The target is an Imm33-like domain-containing protein: MSVVRQQGEICWQQNLIPLFPNFNQSVVISDGVYEGKDIEGIRYASPQDESGWYLITDDYNEDIKSLKMVHFYHVAFARPDILKYLALPFGYRFLMKGGKFEINKDEEV

The starting binder is a nanobody: QLQLVESGGGLVQAGGSMRLSCAASRNSNPPLYGWHRQAPGKQRELVAKIILGDPYYADSVKGRFTISRDNTKNTVYLQMNSLKVEDTAVYYCAAKGLRGYSAYWGQGTQVTVSS

Predicted starting complex, target first:
């Protein structure tokens, strides 16, 4: 699969071992994700049935009740542009702005 | 600006229990809280964190510590059971939104476990 190769390639460029999500895992999203808005993603350590991904856009109103938990395959169909970044391991973040991506390890909380 | 206030620390005998509280000063309810600790001469380490409602623990505290949150009180808790002398540290509460790198930290509360 071309997406899996791209996911591996992104992680290898960062000297990281990829953590591949599967289609049955959940993802947390804000409003704007399905509308194609720029995404800031963060991957937190999670139970086995969750991918650990939180995908946030500028439409997020800072109300955690507005967040939605969806299956990974819905995100994969709606947002193919970010899929190659979704094998980043726990604690990693990507920022998409205008089709450009930055990858960082998140600061500890 | 968000302020975090820890409470509940003190002296406890080994094998005992203690509950720490962290109250947030704003009605905004950050999705991520963490408890960290720093023992004398050691680096600060993550103890537990909770994201929306999903808790995560350091291996050294699994099965003994429980993190929880009460959204109606803007408060997060750390229940510490079966305490060991090695758990002696200053415990810090932290909070973060899902966007950006800014985090908010409390002042810390001392936990001392006597043998």
């Amino acid at each position: 699969m071309s997406v899996v190769r791209q996911q591996g390639e992104i992680c290898w460029q960062q000297n990281l071992i990829p953590l591949f999500p599967n289609f049955n895992q959940s993802v947390v999203i804000s409003d704007g994700v399905y509308e194609g808005k720029d995404i800031e993603g963060i991957r937190y350590a999670s139970p086995q049935d969750e991918s650990g991904w939180y995908l946030i856009t500028d439409d997020y109103n800072e109300d955690i009740k507005s967040l939605k938990m969806v299956h990974f395959y819905h995100v994969a169909f709606a947002r193919p542009d970010i899929l190659k970044y979704l094998a980043l391991p726990f604690g990693y973040r990507f920022l998409m702005k205008g089709g450009k991506f930055e990858i960082n390890k998140d600061e500890e909380v | 600006q968000l302020q975090l206030v820890e409470s509940g620390g003190g002296l406890v005998q080994a094998g005992g229990s203690m509950r720490l509280s962290c109250a947030a000063s704003r009605n905004s309810n950050p999705p991520l809280y963490g408890w960290h600790r720093q023992a004398p001469g050691k680096q600060r380490e993550l103890v537990a964190k909770i994201i929306l409602g999903d808790p995560y623990y350091a291996d050294s505290v699994k099965g003994r510590f429980t993190i929880s949150r009460d959204n109606t009180k803007n408060t997060v808790y750390l229940q510490m059971n079966s305490l060991k002398v090695e758990d002696t540290a200053v415990y810090y509460c932290a909070a973060k939104g899902l966007r950006g790198y800014s985090a908010y930290w409390g002042q810390g509360t001392q936990v001392t476990v006597s043998s």

The site centres on target Tyr44, Tyr54, Ile56 and Ile64, bordered by charged Glu40, Glu50, Arg93 and Asp106 and the terminal Val109. Numbering runs sequentially along each chain, and every change is to the binder. All structures and outcomes are computed, not measured. Each mutant is built on and compared with the reference, the best design so far, and only improvements carry forward.

Do Ile51 to Phe and Leu98 to Val make a stronger binder or a weaker one?

A weaker one, by prediction. Ile51 in CDR2 originally touches target Tyr44 and Tyr54, and Leu98 in CDR3 meets target Tyr54, Ile56 and Leu67. The mutant cannot be placed reliably, so its contacts offer no explanation.

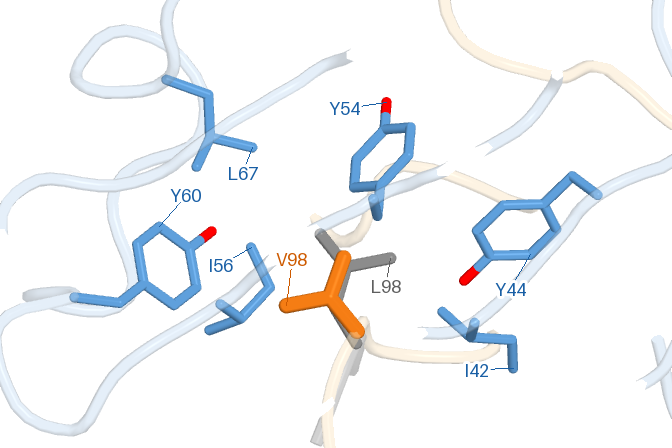
Leu98 to Val is shown near target Tyr54 and Ile56, with the old side chain gray, the new orange and target residues blue. The close-ups each come from a single predicted structure, whose polar contacts are dashed; the text counts only contacts that most of the models share.

Which way does binding move with Pro31 to Ile?

Predicted binding improves. In CDR1, proline touches only target Ile64, whereas isoleucine also reaches Tyr44 and Tyr54, probably covering more of this hydrophobic patch. This mutant becomes the reference.

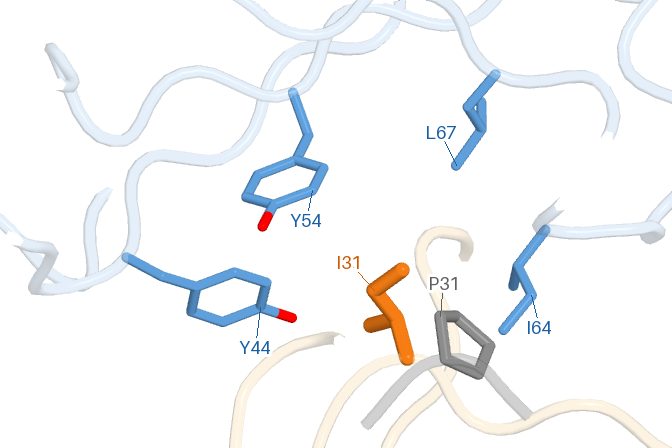
Pro31 to Ile is shown with target Tyr44, Tyr54 and Ile64.

How does Arg99 to Leu affect the bound state?

The modelled complex is destabilised. Leucine keeps this CDR3 position against target Ile56 but loses the salt bridge to Glu62 and hydrogen bonds to the target backbone, suggesting that polar contacts matter here.

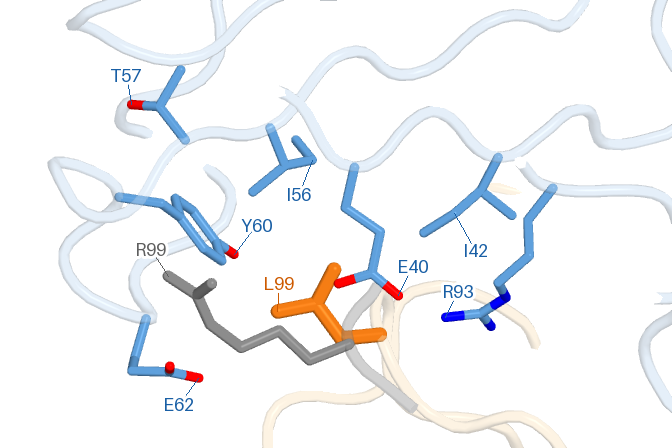
Arg99 to Leu is shown with target Ile56 and Glu62.

Would Tyr56 to Leu leave this nanobody worse at holding the target, or better?

Neither, in the prediction. This CDR2 tyrosine hydrogen-bonds to the backbone of target Ala45 and Ser46, while leucine makes no lasting contact. Those bonds appear dispensable, but the reference keeps tyrosine.

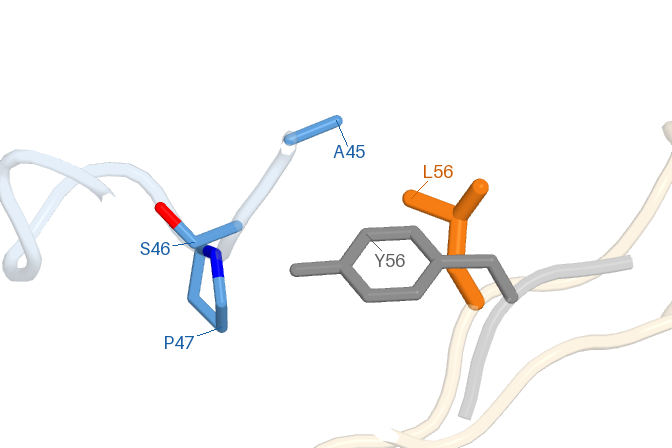
Tyr56 to Leu is shown with target Ala45 and Ser46.

Is the mutant with Asn29 to Ala and Lys96 to Met stronger or weaker?

It is predicted to be weaker. Alanine in CDR1 only grazes target Ile64, which asparagine rests against. Methionine in CDR3 adds packing but gives up the salt bridge to target Asp106. Either loss could be responsible.

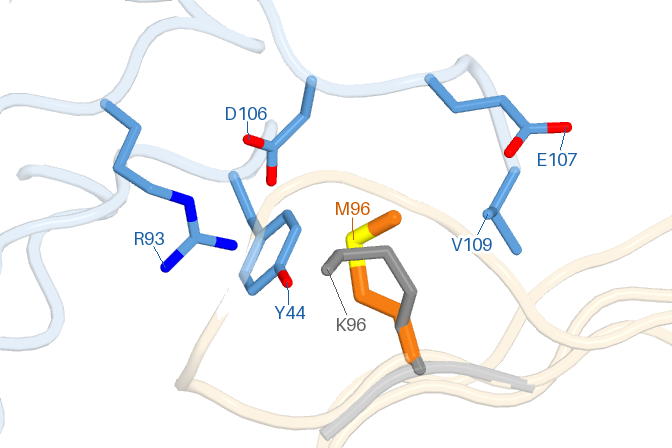
Lys96 to Met is shown with target Tyr44 and Asp106.

In which direction do Asp54 to Arg and Ala94 to Leu shift binding?

Downward, as computed. Arginine in CDR2 turns a like-charge encounter with target Glu50 into a salt bridge but loses contact with Pro47. Binder position 94, at the base of CDR3, hardly reaches the target either way. Lost packing or leucine's bulk may outweigh the charge pairing.

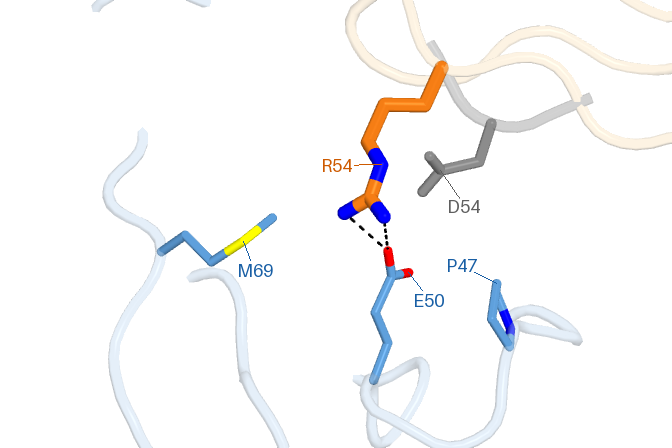
Asp54 to Arg is shown with target Pro47 and Glu50.

What do Asn29 to His and Leu32 to Met do to the bound state?

They are predicted to destabilise it. Within CDR1, histidine preserves contact with target Ile64, while methionine keeps target Tyr44 but loses Val109, possibly loosening the hold on the target's tail.

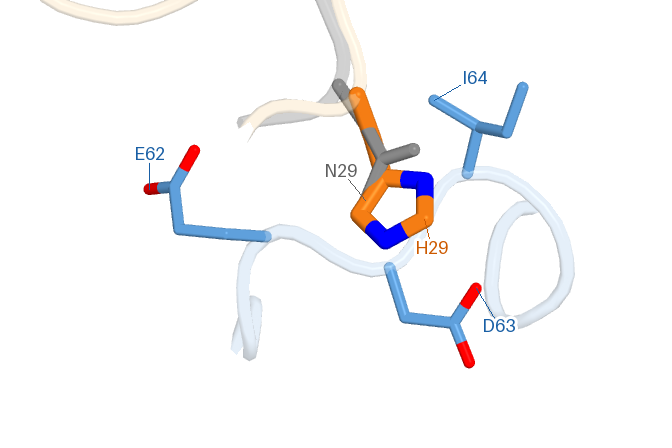
Asn29 to His is shown with target Glu62 and Ile64.

Would Tyr33 to Trp and Ile51 to Val help or hurt?

Predicted binding is far worse, and no dependable pose emerges. Tyr33 in CDR1 has no regular target contact, so tryptophan might disturb the nanobody itself. Valine shortens a side chain that meets target Tyr44 and Tyr54. The two effects cannot be separated.

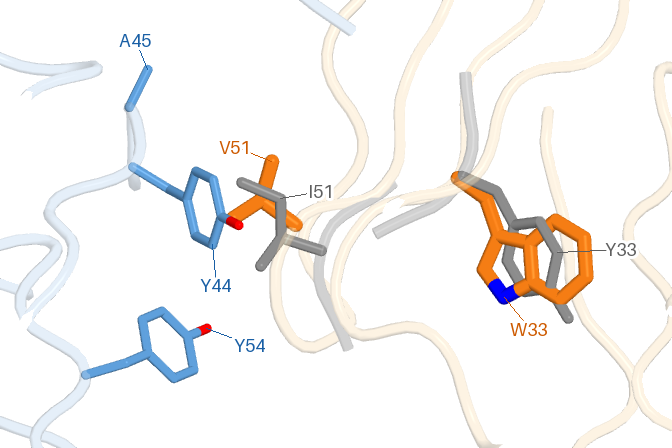
Tyr33 to Trp and Ile51 to Val are laid onto the reference pose near target Tyr44 and Tyr54.

Do Asp54 to Asn and Gly100 to Ser strengthen or weaken binding?

They greatly strengthen predicted binding. Asparagine stays against target Pro47 and hydrogen-bonds to Glu50, plausibly relieving repulsion. Serine in CDR3 keeps a backbone bond to target Arg93 but loses one to Glu40, and binder Lys49 gains a bond to target Val109. Both changes enter the reference, their separate contributions unknown.

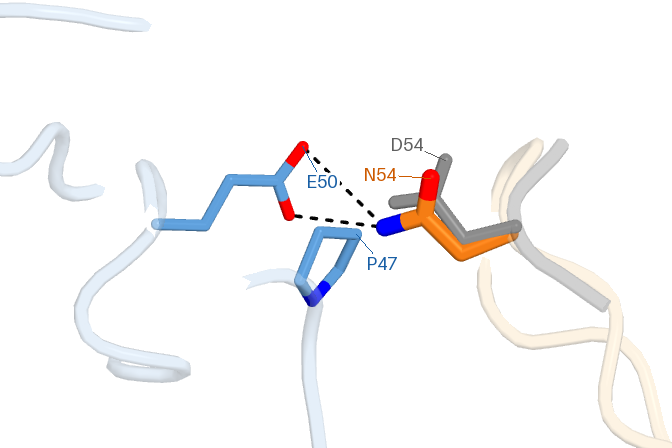
Asp54 to Asn is shown with target Pro47 and Glu50.

Where does binding go with Ile51 to Ala and Asn54 to Tyr?

Downward, in the model. Alanine touches target Tyr54 instead of Tyr44. The new tyrosine lies against target Pro47 and Glu50, bonding to the latter through its backbone. Losing either isoleucine's bulk or the compact amide may explain the decline.

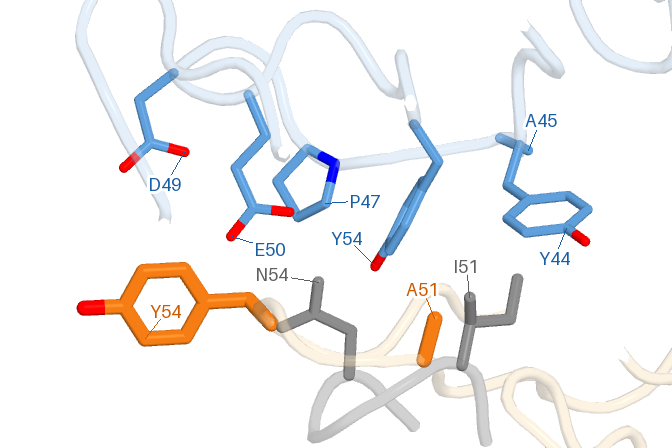
Ile51 to Ala and Asn54 to Tyr are shown with target Tyr44, Pro47 and Glu50.

How does the complex respond to Pro30 to Asn and Leu98 to Phe?

Its predicted stability falls. Asparagine in CDR1 makes fuller contact with target Ile64. Phenylalanine also reaches that residue but loses target Tyr60, while binder Ile31 leaves target Tyr44 and Tyr54. The ring may crowd the shared patch.

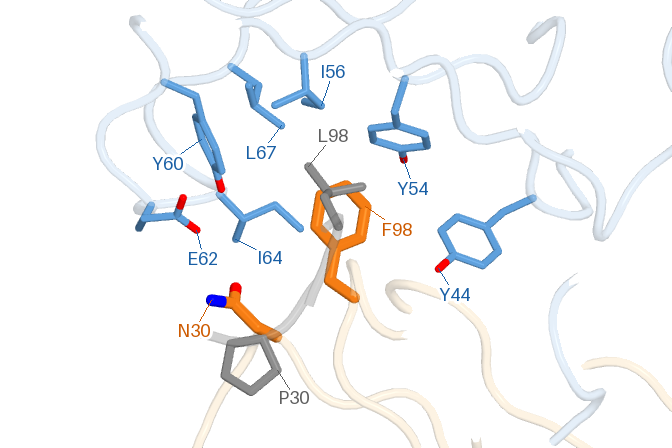
Pro30 to Asn and Leu98 to Phe are shown with target Tyr44, Tyr54 and Ile64.

Would the binder do better or worse with Leu52 to Arg and Tyr56 to Phe?

Better, by prediction, and both CDR2 changes join the reference. Arginine only brushes target Val28, Tyr54 and Met69, whereas leucine rests on Tyr54. Binder Tyr56 has by now no consistent contact, and phenylalanine settles against target Ala45 and Ser46. That packing may help, though neither change is tested alone.

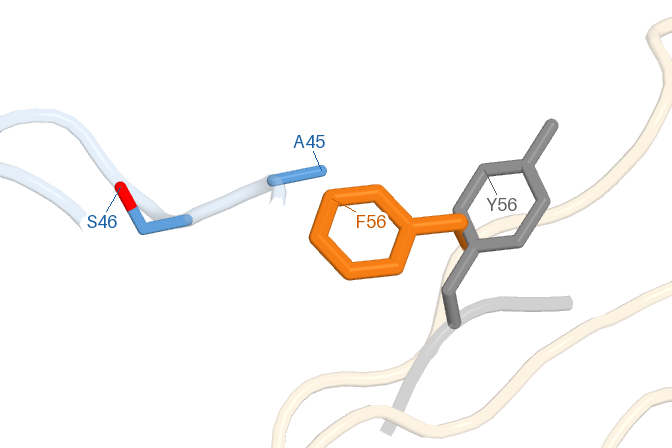
Tyr56 to Phe is shown with target Ala45 and Ser46.

Is binding stronger or weaker after Lys96 to Ser and Leu98 to Ala?

Far weaker, as modelled, with no trustworthy pose. The short replacements presumably sacrifice lysine's salt bridge to target Asp106 and leucine's fit among target Tyr44, Tyr54, Ile56 and Tyr60.

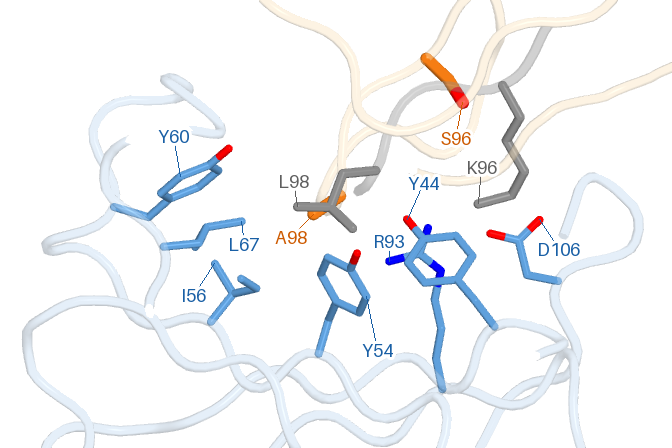
Lys96 to Ser and Leu98 to Ala are shown with target Tyr44, Ile56 and Asp106.

Does Arg99 to Gln move binding up or down?

Predicted binding stays about level, so arginine remains. Salt bridges to target Glu40 and Glu62 give way to a hydrogen bond to Glu40, while contact with Tyr60 survives. Alongside the leucine result, this suggests that hydrogen bonding matters more than charge here.

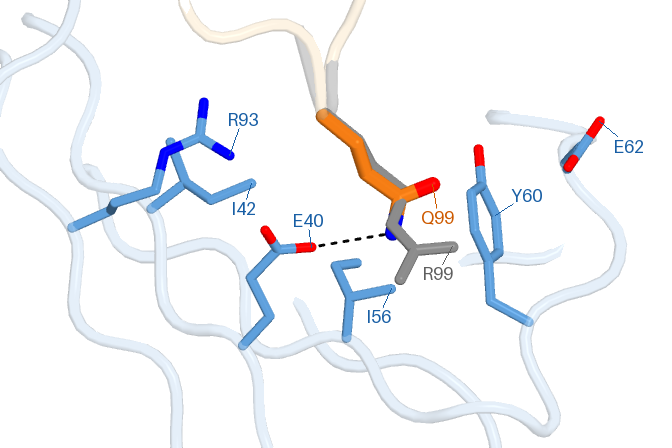
Arg99 to Gln is shown with target Glu40, Tyr60 and Glu62.

What is the impact of Lys96 to Arg and Leu98 to Ile on the bound state?

It is greatly destabilised in the prediction. Arginine retains lysine's partners, while isoleucine loses packing against target Tyr44 and Tyr60 and gains Ile64. Binder Lys49 and Ser102 also lose contacts with the target's tail. Precise shape seems important at one or both positions.

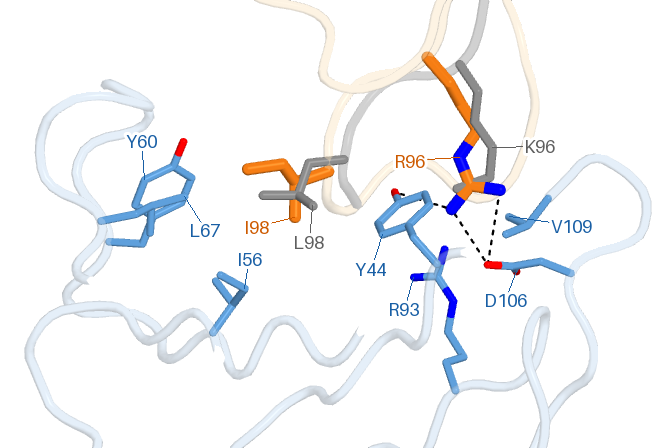
Lys96 to Arg and Leu98 to Ile are shown with target Tyr44, Tyr60 and Asp106.

Would Ile51 to Phe and Tyr101 to Asn improve or worsen binding?

They sharply worsen predicted binding. Phenylalanine trades target Ala45 for Tyr54, asparagine in CDR3 loses target Asn104, and binder Asn54 loses its bond to target Glu50. Both mutants containing Phe51 fare worse, but each carries another change.

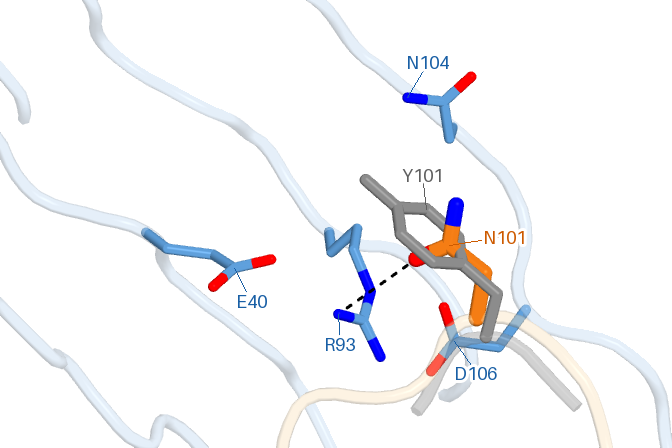
Tyr101 to Asn is shown with target Arg93 and Asn104.

Do Ile31 to Val and Ala94 to Gly give a stronger or a weaker binder?

A much weaker one, as computed. Valine still meets target Tyr44 and Tyr54 and adds Ile64, while glycine loses only a glancing touch on target Val109. The contacts do not explain the drop, though glycine might loosen the base of CDR3.

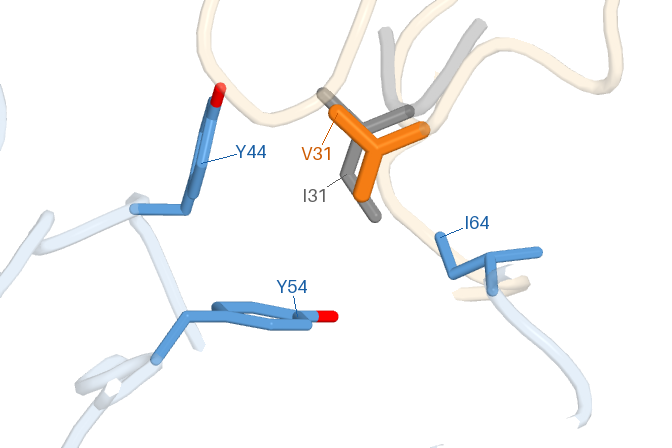
Ile31 to Val is shown with target Tyr44, Tyr54 and Ile64.

The best design overall, predicted to bind far better than the start, carries Pro31 to Ile, Leu52 to Arg, Asp54 to Asn, Tyr56 to Phe and Gly100 to Ser: QLQLVESGGGLVQAGGSMRLSCAASRNSNPILYGWHRQAPGKQRELVAKIIRGNPFYADSVKGRFTISRDNTKNTVYLQMNSLKVEDTAVYYCAAKGLRSYSAYWGQGTQVTVSS

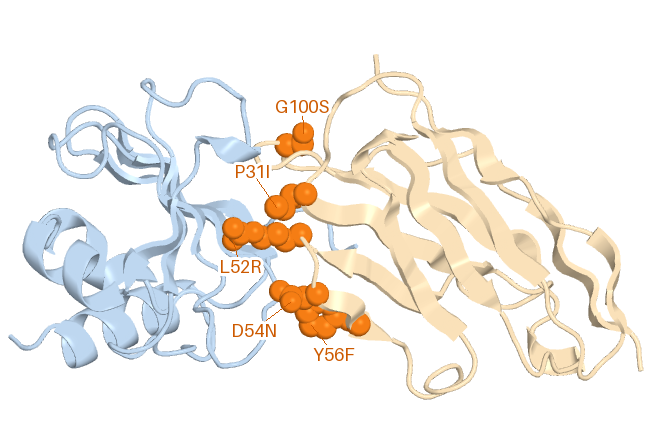
The final complex shows the target in pale blue, the binder in pale orange and the changed side chains as orange spheres.

The predictions favor aliphatic side chains at binder Ile31, Ile51 and Leu98, covering the patch around target Tyr44 and Tyr54. Around these, they favor neutral Asn54 beside target Glu50, Lys96 paired with target Asp106, and arginine or glutamine at 99 facing target Glu40. Aromatic Phe56 lies on target Ala45 and Ser46, and Tyr101 on target Arg93 and Asn104. Of the retained changes, only Ile31 shows a benefit in isolation.

The predictions disfavor leucine at binder position 99. On the less certain evidence of paired changes, they also argue against resizing Ile51 or Ala94 and against replacing Lys96 or Leu98, even with close chemical relatives.